Engineer: A lone tryptophan sits among the strands that form this site on a putative secreted protein from Longispora fulva. The binder is a nanobody.

Target sequence: MAVSPEQTVEVVLPERGGTGYRWELEPLPAGVKLVSDRVEPGALPGAPGHRVFTLCASLTADSHVRARLRRSWEPVELTADRFSIRLVR

Starting nanobody: EVQLQASGGGLVQAGGSLRLSCAASGRGSKYSDTAWFRQAPGKEREFVTAINGNGRITSYTDSVKGRFTISRDNAKNTVYLEMNSLKPEDTAVYYCATHPGLLSRLAFASSFFEYWGQGTQVTVSS

Modelled complex:
């Protein structure tokens, strides 16, 4: 099975500081690696910031990357939001 | 300078379907990462879906997953949003937005999008 050339994507998710809610990646599919996980400030004072996941993907099949917005000290059932992207080989 | 024209909105009954179009023109408009946002009265504008420039990466907010499909026709420089199984809570003004960039950057915060279309109203009656 041929592997796609490696490609990089940044996933940018809104995240308000001070709430305790953070975007977390669910386990990554084969061929996808997390390169960096950083927070960027909002464009204007008081605007919400963003979590940025930089992923590197070399796929053998179509894949999904999933994230969830939760507080790490609360049960996963209290996830406030979910996000997914589909990566096509 | 990029210009976006959103169209295809209308009034439909719950369970119905609509297809929105976002036609892009101008310098730097080709192969841009494109997203749809929506805004219901009294609510903040929220992310709906996005597609990257070559169409290989897509993303959907959870409430529309399985019902909405984003696609693009780069020969026509147009992004489409196929909306099926529409619900009254999908009622909103839908906006398309683009971000021309060198690196594929799939964002669902409105502040990252440089260019915006006029909205197209989608109304779903019960």
């Amino acid at each position: 099975m041929a592997v796609s050339p490696e490609q990089t994507v940044e996933v940018v998710l809104p995240e308000r500081g001070g709430t305790g809610y953070r975007w977390e990646l669910e386990p990554l599919p084969a061929g996808v690696k997390l390169v960096s996980d950083r927070v960027e400030p909002g464009a204007l004072p008081g605007a919400p910031g963003h979590r940025v996941f930089t992923l590197c993907a070399s796929l053998t099949a179509d894949s999904h990357v999933r994230a969830r917005l939760r507080r790490s000290w609360e049960p996963v059932e209290l996830t406030a939001d979910r996000f997914s992207i589909r990566l096509v080989r | 300078e990029v210009q976006l024209q959103a169209s295809g909105g209308g009034l439909v009954q719950a369970g119905g379907s609509l297809r929105l179009s976002c036609a892009a023109s101008g310098r730097g408009s080709k192969y841009s990462d494109t997203a749809w946002f929506r805004q219901a009265p009294g609510k903040e504008r929220e992310f709906v879906t996005a597609i990257n420039g070559n169409g290989r990466i897509t993303s959907y907010t959870d409430s529309v997953k399985g019902r909405f499909t984003i696609s693009r026709d780069n020969a026509k420089n147009t992004v489409y949003l196929e909306m099926n199984s529409l619900k009254p809570e999908d009622t909103a003004v839908y906006y398309c937005a683009t971000h021309p960039g060198l690196l594929s950057r799939l964002a669902f915060a409105s502040s990252f999008f440089e260019y915006w279309g006029q909205g197209t109203q989608v109304t779903v009656s019960s």

How do they meet?

Analyst: Every structure and outcome here comes from a prediction model, with no measurement of binding behind it. Numbering is sequential along each chain, not by an antibody scheme. The binder's CDR2 makes backbone hydrogen bonds from R56 and T58 to target V88 and R86. Its CDR3 does likewise from S104, L106 and F108 to target E10 and V12. Side chains from both loops cover a hydrophobic patch that includes target V9, F83 and I85.

Engineer: Take the best design so far as the parent each time. What does L106->Y in CDR3 do?

Analyst: Predicted affinity falls, so leucine stays. Besides its backbone bonds to target E10 and V12, the binder's L106 rests against target I85. The mutant cannot be placed reliably; a rigid, bulky ring may not fit beside the paired strands.

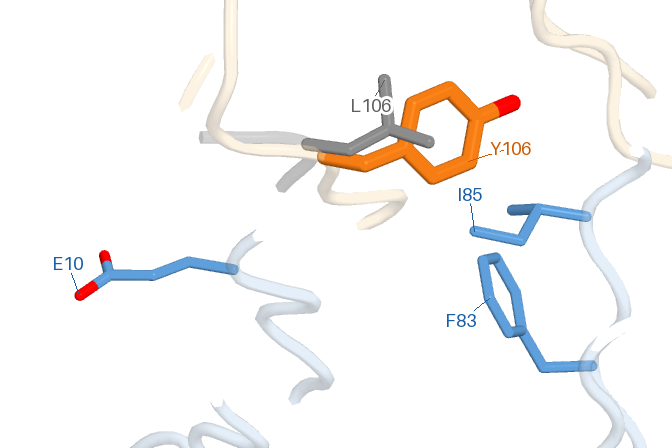
L106->Y with target E10, F83 and I85, showing the old side chain in gray, the new one in orange and target residues in blue. Dashes in these pictures mark polar contacts in a single prediction; only those that persist from model to model count as bonds in the text.

Engineer: And I57->L, in CDR2?

Analyst: Computed binding goes down, and the replacement is dropped. The isoleucine nestles among target V9, I85 and L87, whereas the leucine mutant has no dependable docking position. The two are equal in size, so shape probably matters: isoleucine branches near the backbone, which suits an extended strand.

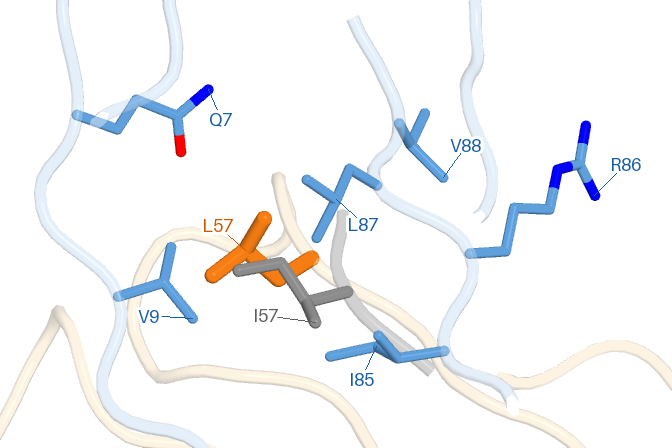
I57->L beside target V9, I85 and L87.

Engineer: What about R105->L in CDR3?

Analyst: Predicted affinity holds about level, and the parent stays. Arginine lies against target E10 and V12 and forms salt bridges with E10 and E40, though it is also near the target's positive R38. Leucine keeps the packing without any charge interactions, while binder F112 loses touch with target H50. Perhaps packing is the main contribution, or relief from repulsion offsets the lost bridges.

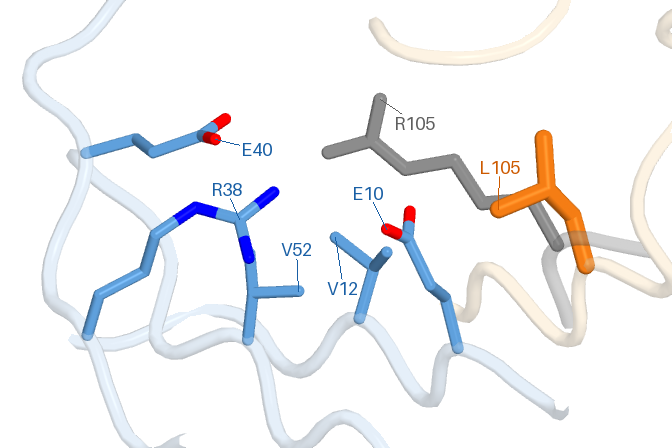
R105->L with target E10, V12, R38 and E40.

Engineer: How does S59->D in CDR2 fare?

Analyst: It lowers predicted affinity, so serine remains. The serine fits against target F83 and I85 and hydrogen-bonds to the backbone of target S84. No trustworthy arrangement emerges for the mutant. Burying a charge beside those hydrophobic side chains is likely to be costly.

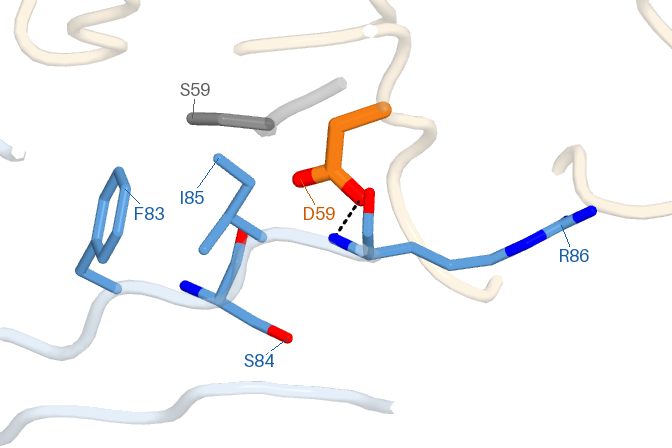
S59->D next to target F83, S84 and I85.

Engineer: What happens with F113->Y in CDR3?

Analyst: Computed binding goes up, and this mutant becomes the parent. Neither ring makes a lasting contact with the target. Elsewhere, binder R56 gains packing with target V88, and binder S104 with target V9. Binder K65 is no longer close to the like-charged target R66, while binder R105 loses its bridge to target E40. The added hydroxyl may act indirectly on how the loop sits, but the contacts do not establish a cause.

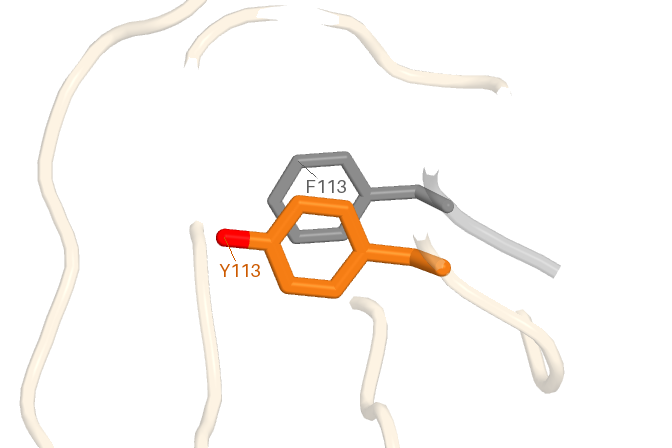
F113->Y, with no target residue near enough to be drawn.

Engineer: With Y113 in place, what does R56->D in CDR2 do?

Analyst: Predicted affinity falls sharply, and arginine is retained. It lies along target Q7 and V88. Aspartate keeps the backbone bond to V88 and adds a hydrogen bond to Q7, but loses the packing on both. Binder R105 also regains its bridge to target E40. Those polar gains apparently cannot make up for losing a long, positive side chain.

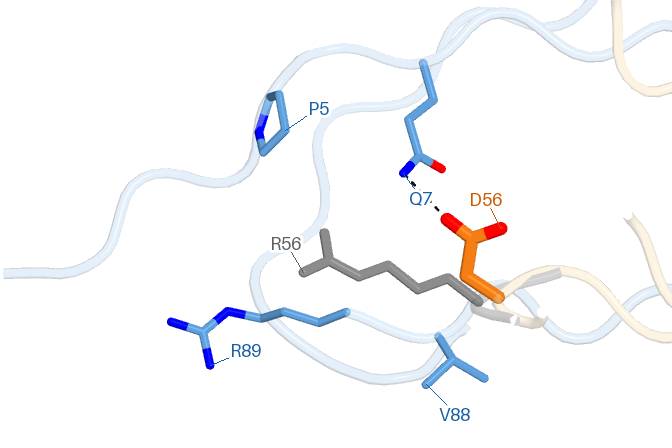
R56->D with target Q7, V88 and R89.

Engineer: And L106->Y on this parent?

Analyst: Computed binding goes down steeply, leaving the parent unchanged. With leucine, the backbone pairs with target E10 and V12; with tyrosine, the complex is again uncertain. Binder Y113 does not seem to make a ring here any easier to accommodate.

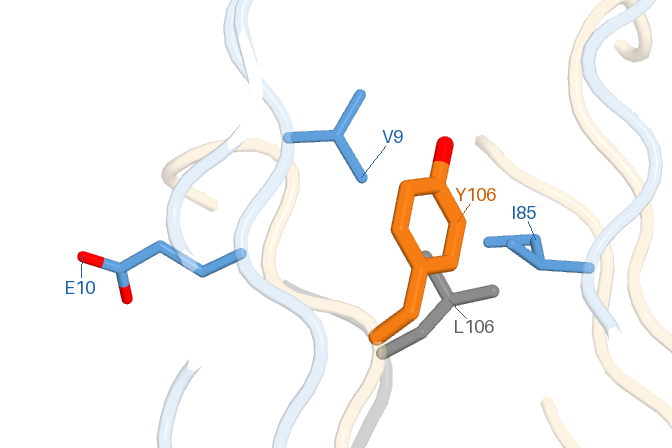
L106->Y beside target V9, E10 and I85.

Engineer: What comes of F108->Y in CDR3?

Analyst: Predicted affinity rises, and Y108 is carried forward with Y113. Phenylalanine touches target L13 and F83. Tyrosine keeps F83 and the backbone bond to target V12, but trades L13 for target P14, D81 and the site's tryptophan, W23. It also hydrogen-bonds to D81, and the binder's framework F47 picks up contact with target F83. This pocket seems suited to a ring with a polar tip, having hydrophobic walls and a carboxylate to accept a hydrogen bond.

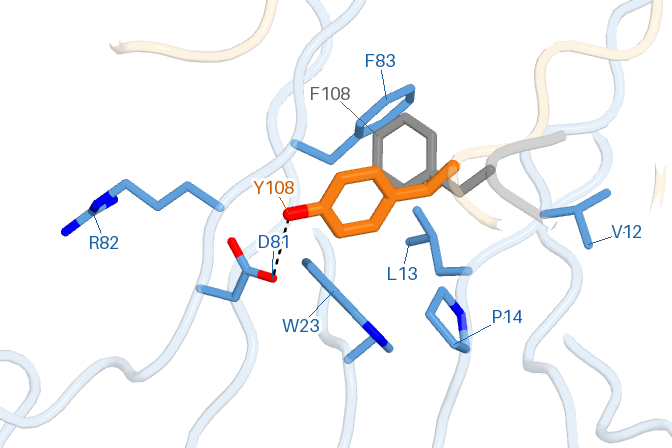
F108->Y among target V12, L13, P14, W23, D81 and F83.

Engineer: How about R105->W in CDR3?

Analyst: Computed binding goes down, so arginine stays. Tryptophan still lies against target E10 and V12, but loses the E10 salt bridge along with the like-charge approach to target R38. Since leucine also removes the charge with little effect, the broad, stiff ring is the likelier problem.

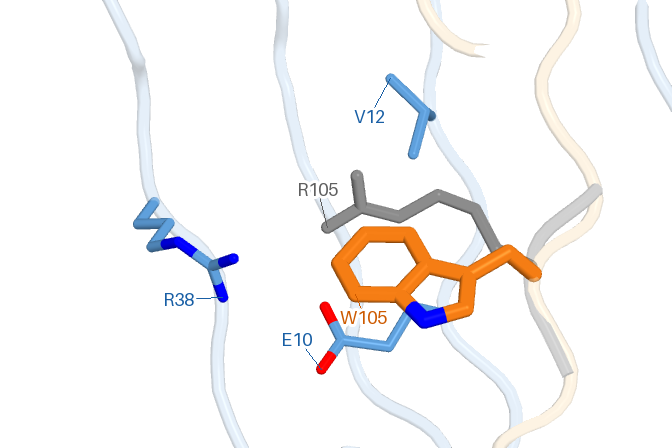
R105->W with target E10, V12 and R38.

Engineer: And F112->G, also in CDR3?

Analyst: Predicted affinity rises greatly, and G112 joins the parent. Phenylalanine leans on target V12, whereas glycine has no persistent contact. Its neighbour, binder S111, now hydrogen-bonds to target H50. Removing the ring may relieve crowding, or glycine's flexible backbone may let the loop settle differently. A residue can touch the target without being the best choice for its position.

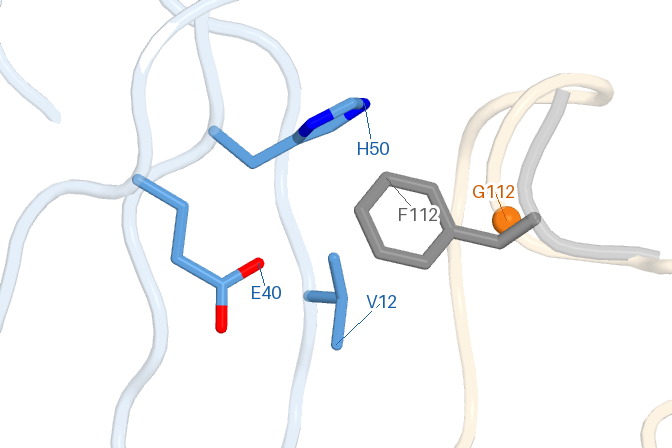
F112->G near target V12, E40 and H50.

Engineer: What does R105->A do in that background?

Analyst: There is a large fall in predicted affinity, and the replacement is discarded. In this parent, arginine bridges to both target E10 and E40 and lies against E10 and V12. The alanine mutant has no well-defined placement. Alongside leucine and tryptophan, this suggests a need for enough flexible side chain to cover the target strand, although each comparison uses a different parent.

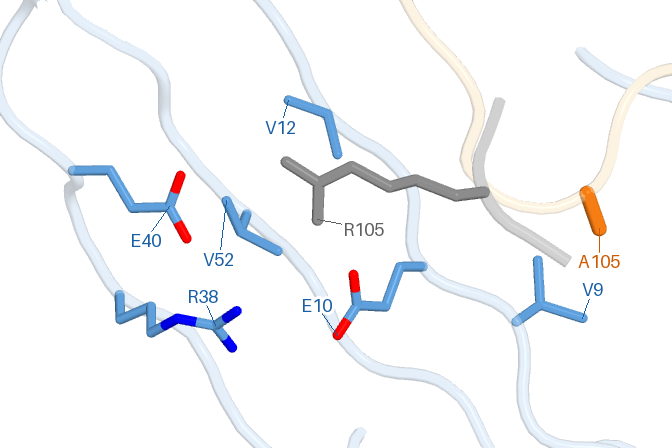
R105->A with target E10, V12, R38 and E40.

Engineer: What about L106->M in CDR3?

Analyst: Computed binding is essentially unchanged, so leucine is kept. Methionine preserves the backbone bonds to target E10 and V12 and reaches target I85, which leucine does not steadily touch in this parent. Meanwhile, binder R105 loses its packing against target E10. A pliable, nonaromatic hydrophobic chain appears acceptable here.

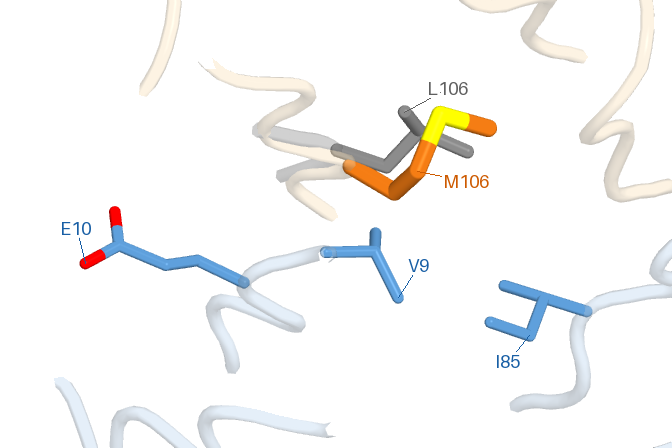
L106->M beside target V9, E10 and I85.

Engineer: How does Y108->I in CDR3 compare?

Analyst: Predicted affinity falls, and tyrosine remains. Isoleucine retains the backbone bond to target V12 and the contacts with target L13, P14 and F83, but loses W23 and D81, including the hydrogen bond. Binder A109 parts from target P14 and binder S111 from target H50, although binder N54 gains a hydrogen bond to target Q7. Isoleucine is probably too short to fill the pocket, and it has no hydroxyl to offer.

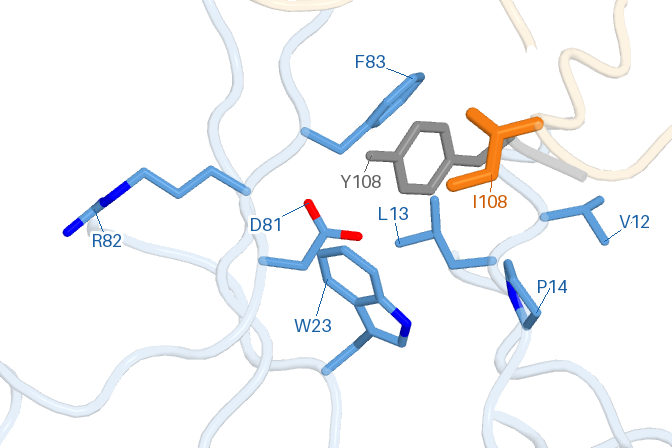
Y108->I among target L13, P14, W23, D81 and F83.

Engineer: And S59->K in CDR2?

Analyst: Computed binding goes down a long way, so serine stays. The parent still tucks it against target F83 and I85, bonded to the backbone of target S84, while the mutant's position is unresolved. With both aspartate and lysine disfavored, the spot seems to need something small and neutral.

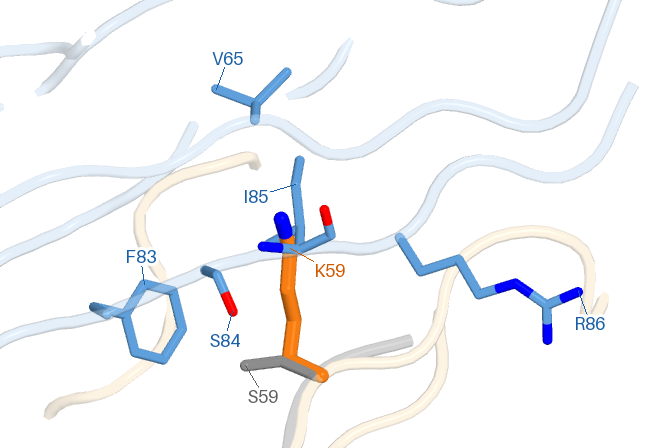
S59->K, laid onto the parent's pose, with target V65, F83, S84 and I85.

Engineer: What does L106->Y do with Y108 and G112 present?

Analyst: Predicted affinity falls heavily, and the parent stands. Leucine's backbone bonds to target E10 and V12 give way to a complex too uncertain to interpret. Tyrosine is disfavored in every background tried while methionine is tolerated, which points to the ring's bulk or its polar tip.

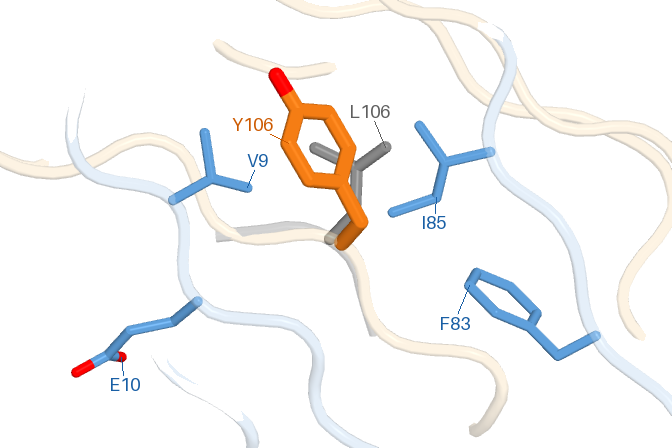
L106->Y with target V9, E10, F83 and I85.

Engineer: How about S104->L in CDR3?

Analyst: Computed binding goes down sharply, so serine is retained. It sits against target V9 and makes a backbone bond to target E10. Leucine keeps that bond but loses V9, and binder A107 loses contact with target V12. The larger side chain may nudge this stretch of loop out of its close fit.

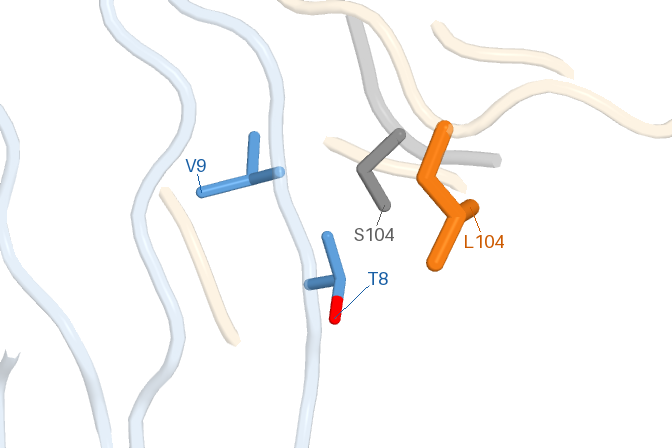
S104->L next to target T8 and V9.

Engineer: And R56->K in CDR2?

Analyst: Predicted affinity hardly moves, and arginine stays. Lysine keeps the backbone bond to target V88 but lacks arginine's hydrogen bond to the backbone of target R89, which therefore seems dispensable. The contrast with aspartate suggests that length or positive charge matters, without separating the two.

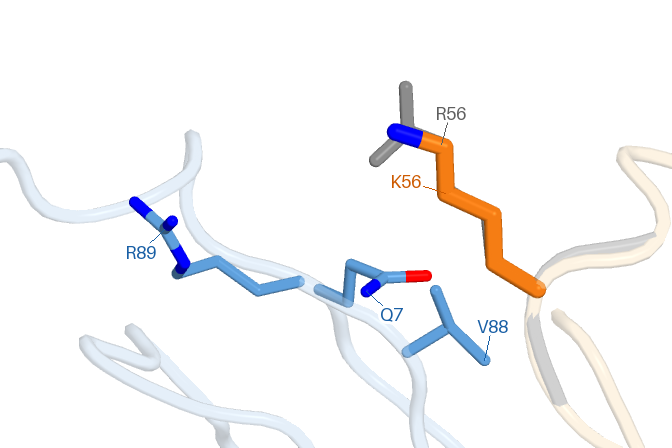
R56->K with target Q7, V88 and R89.

Engineer: Which design comes out best overall?

Analyst: The one carrying F113->Y, F108->Y and F112->G. Its predicted affinity is far above that of the starting nanobody, and its interface is modelled with confidence.

Final sequence: EVQLQASGGGLVQAGGSLRLSCAASGRGSKYSDTAWFRQAPGKEREFVTAINGNGRITSYTDSVKGRFTISRDNAKNTVYLEMNSLKPEDTAVYYCATHPGLLSRLAYASSGYEYWGQGTQVTVSS

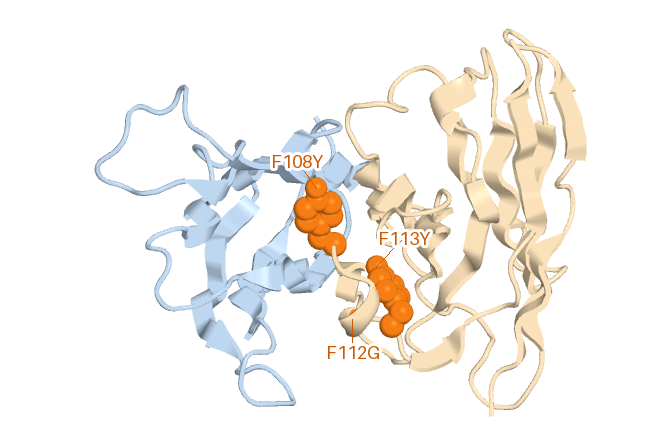
The whole final complex, with the target in pale blue, the binder in pale orange and the changed positions Y108, G112 and Y113 as orange spheres.

Engineer: So what does this target want from a binder?

Analyst: The predictions favor backbone pairing along the target's strands, with closely fitted side chains. In CDR2, that means binder positions 56 and 58 paired with target V88 and R86, a long positive residue at 56, isoleucine at 57 against target V9, I85 and L87, and a small neutral serine at 59 beside target F83.

In CDR3, they favor binder positions 104, 106 and 108 paired with target E10 and V12, with serine at 104, arginine or leucine at 105, and leucine or methionine at 106. Tyrosine is preferred at 108, where it reaches target W23 and D81. Glycine at 112 and tyrosine at 113 appear to help indirectly.

On the binder, the predictions argue against aspartate at 56, leucine at 57 or 104, either charge at 59, alanine or tryptophan at 105, tyrosine at 106 and isoleucine at 108.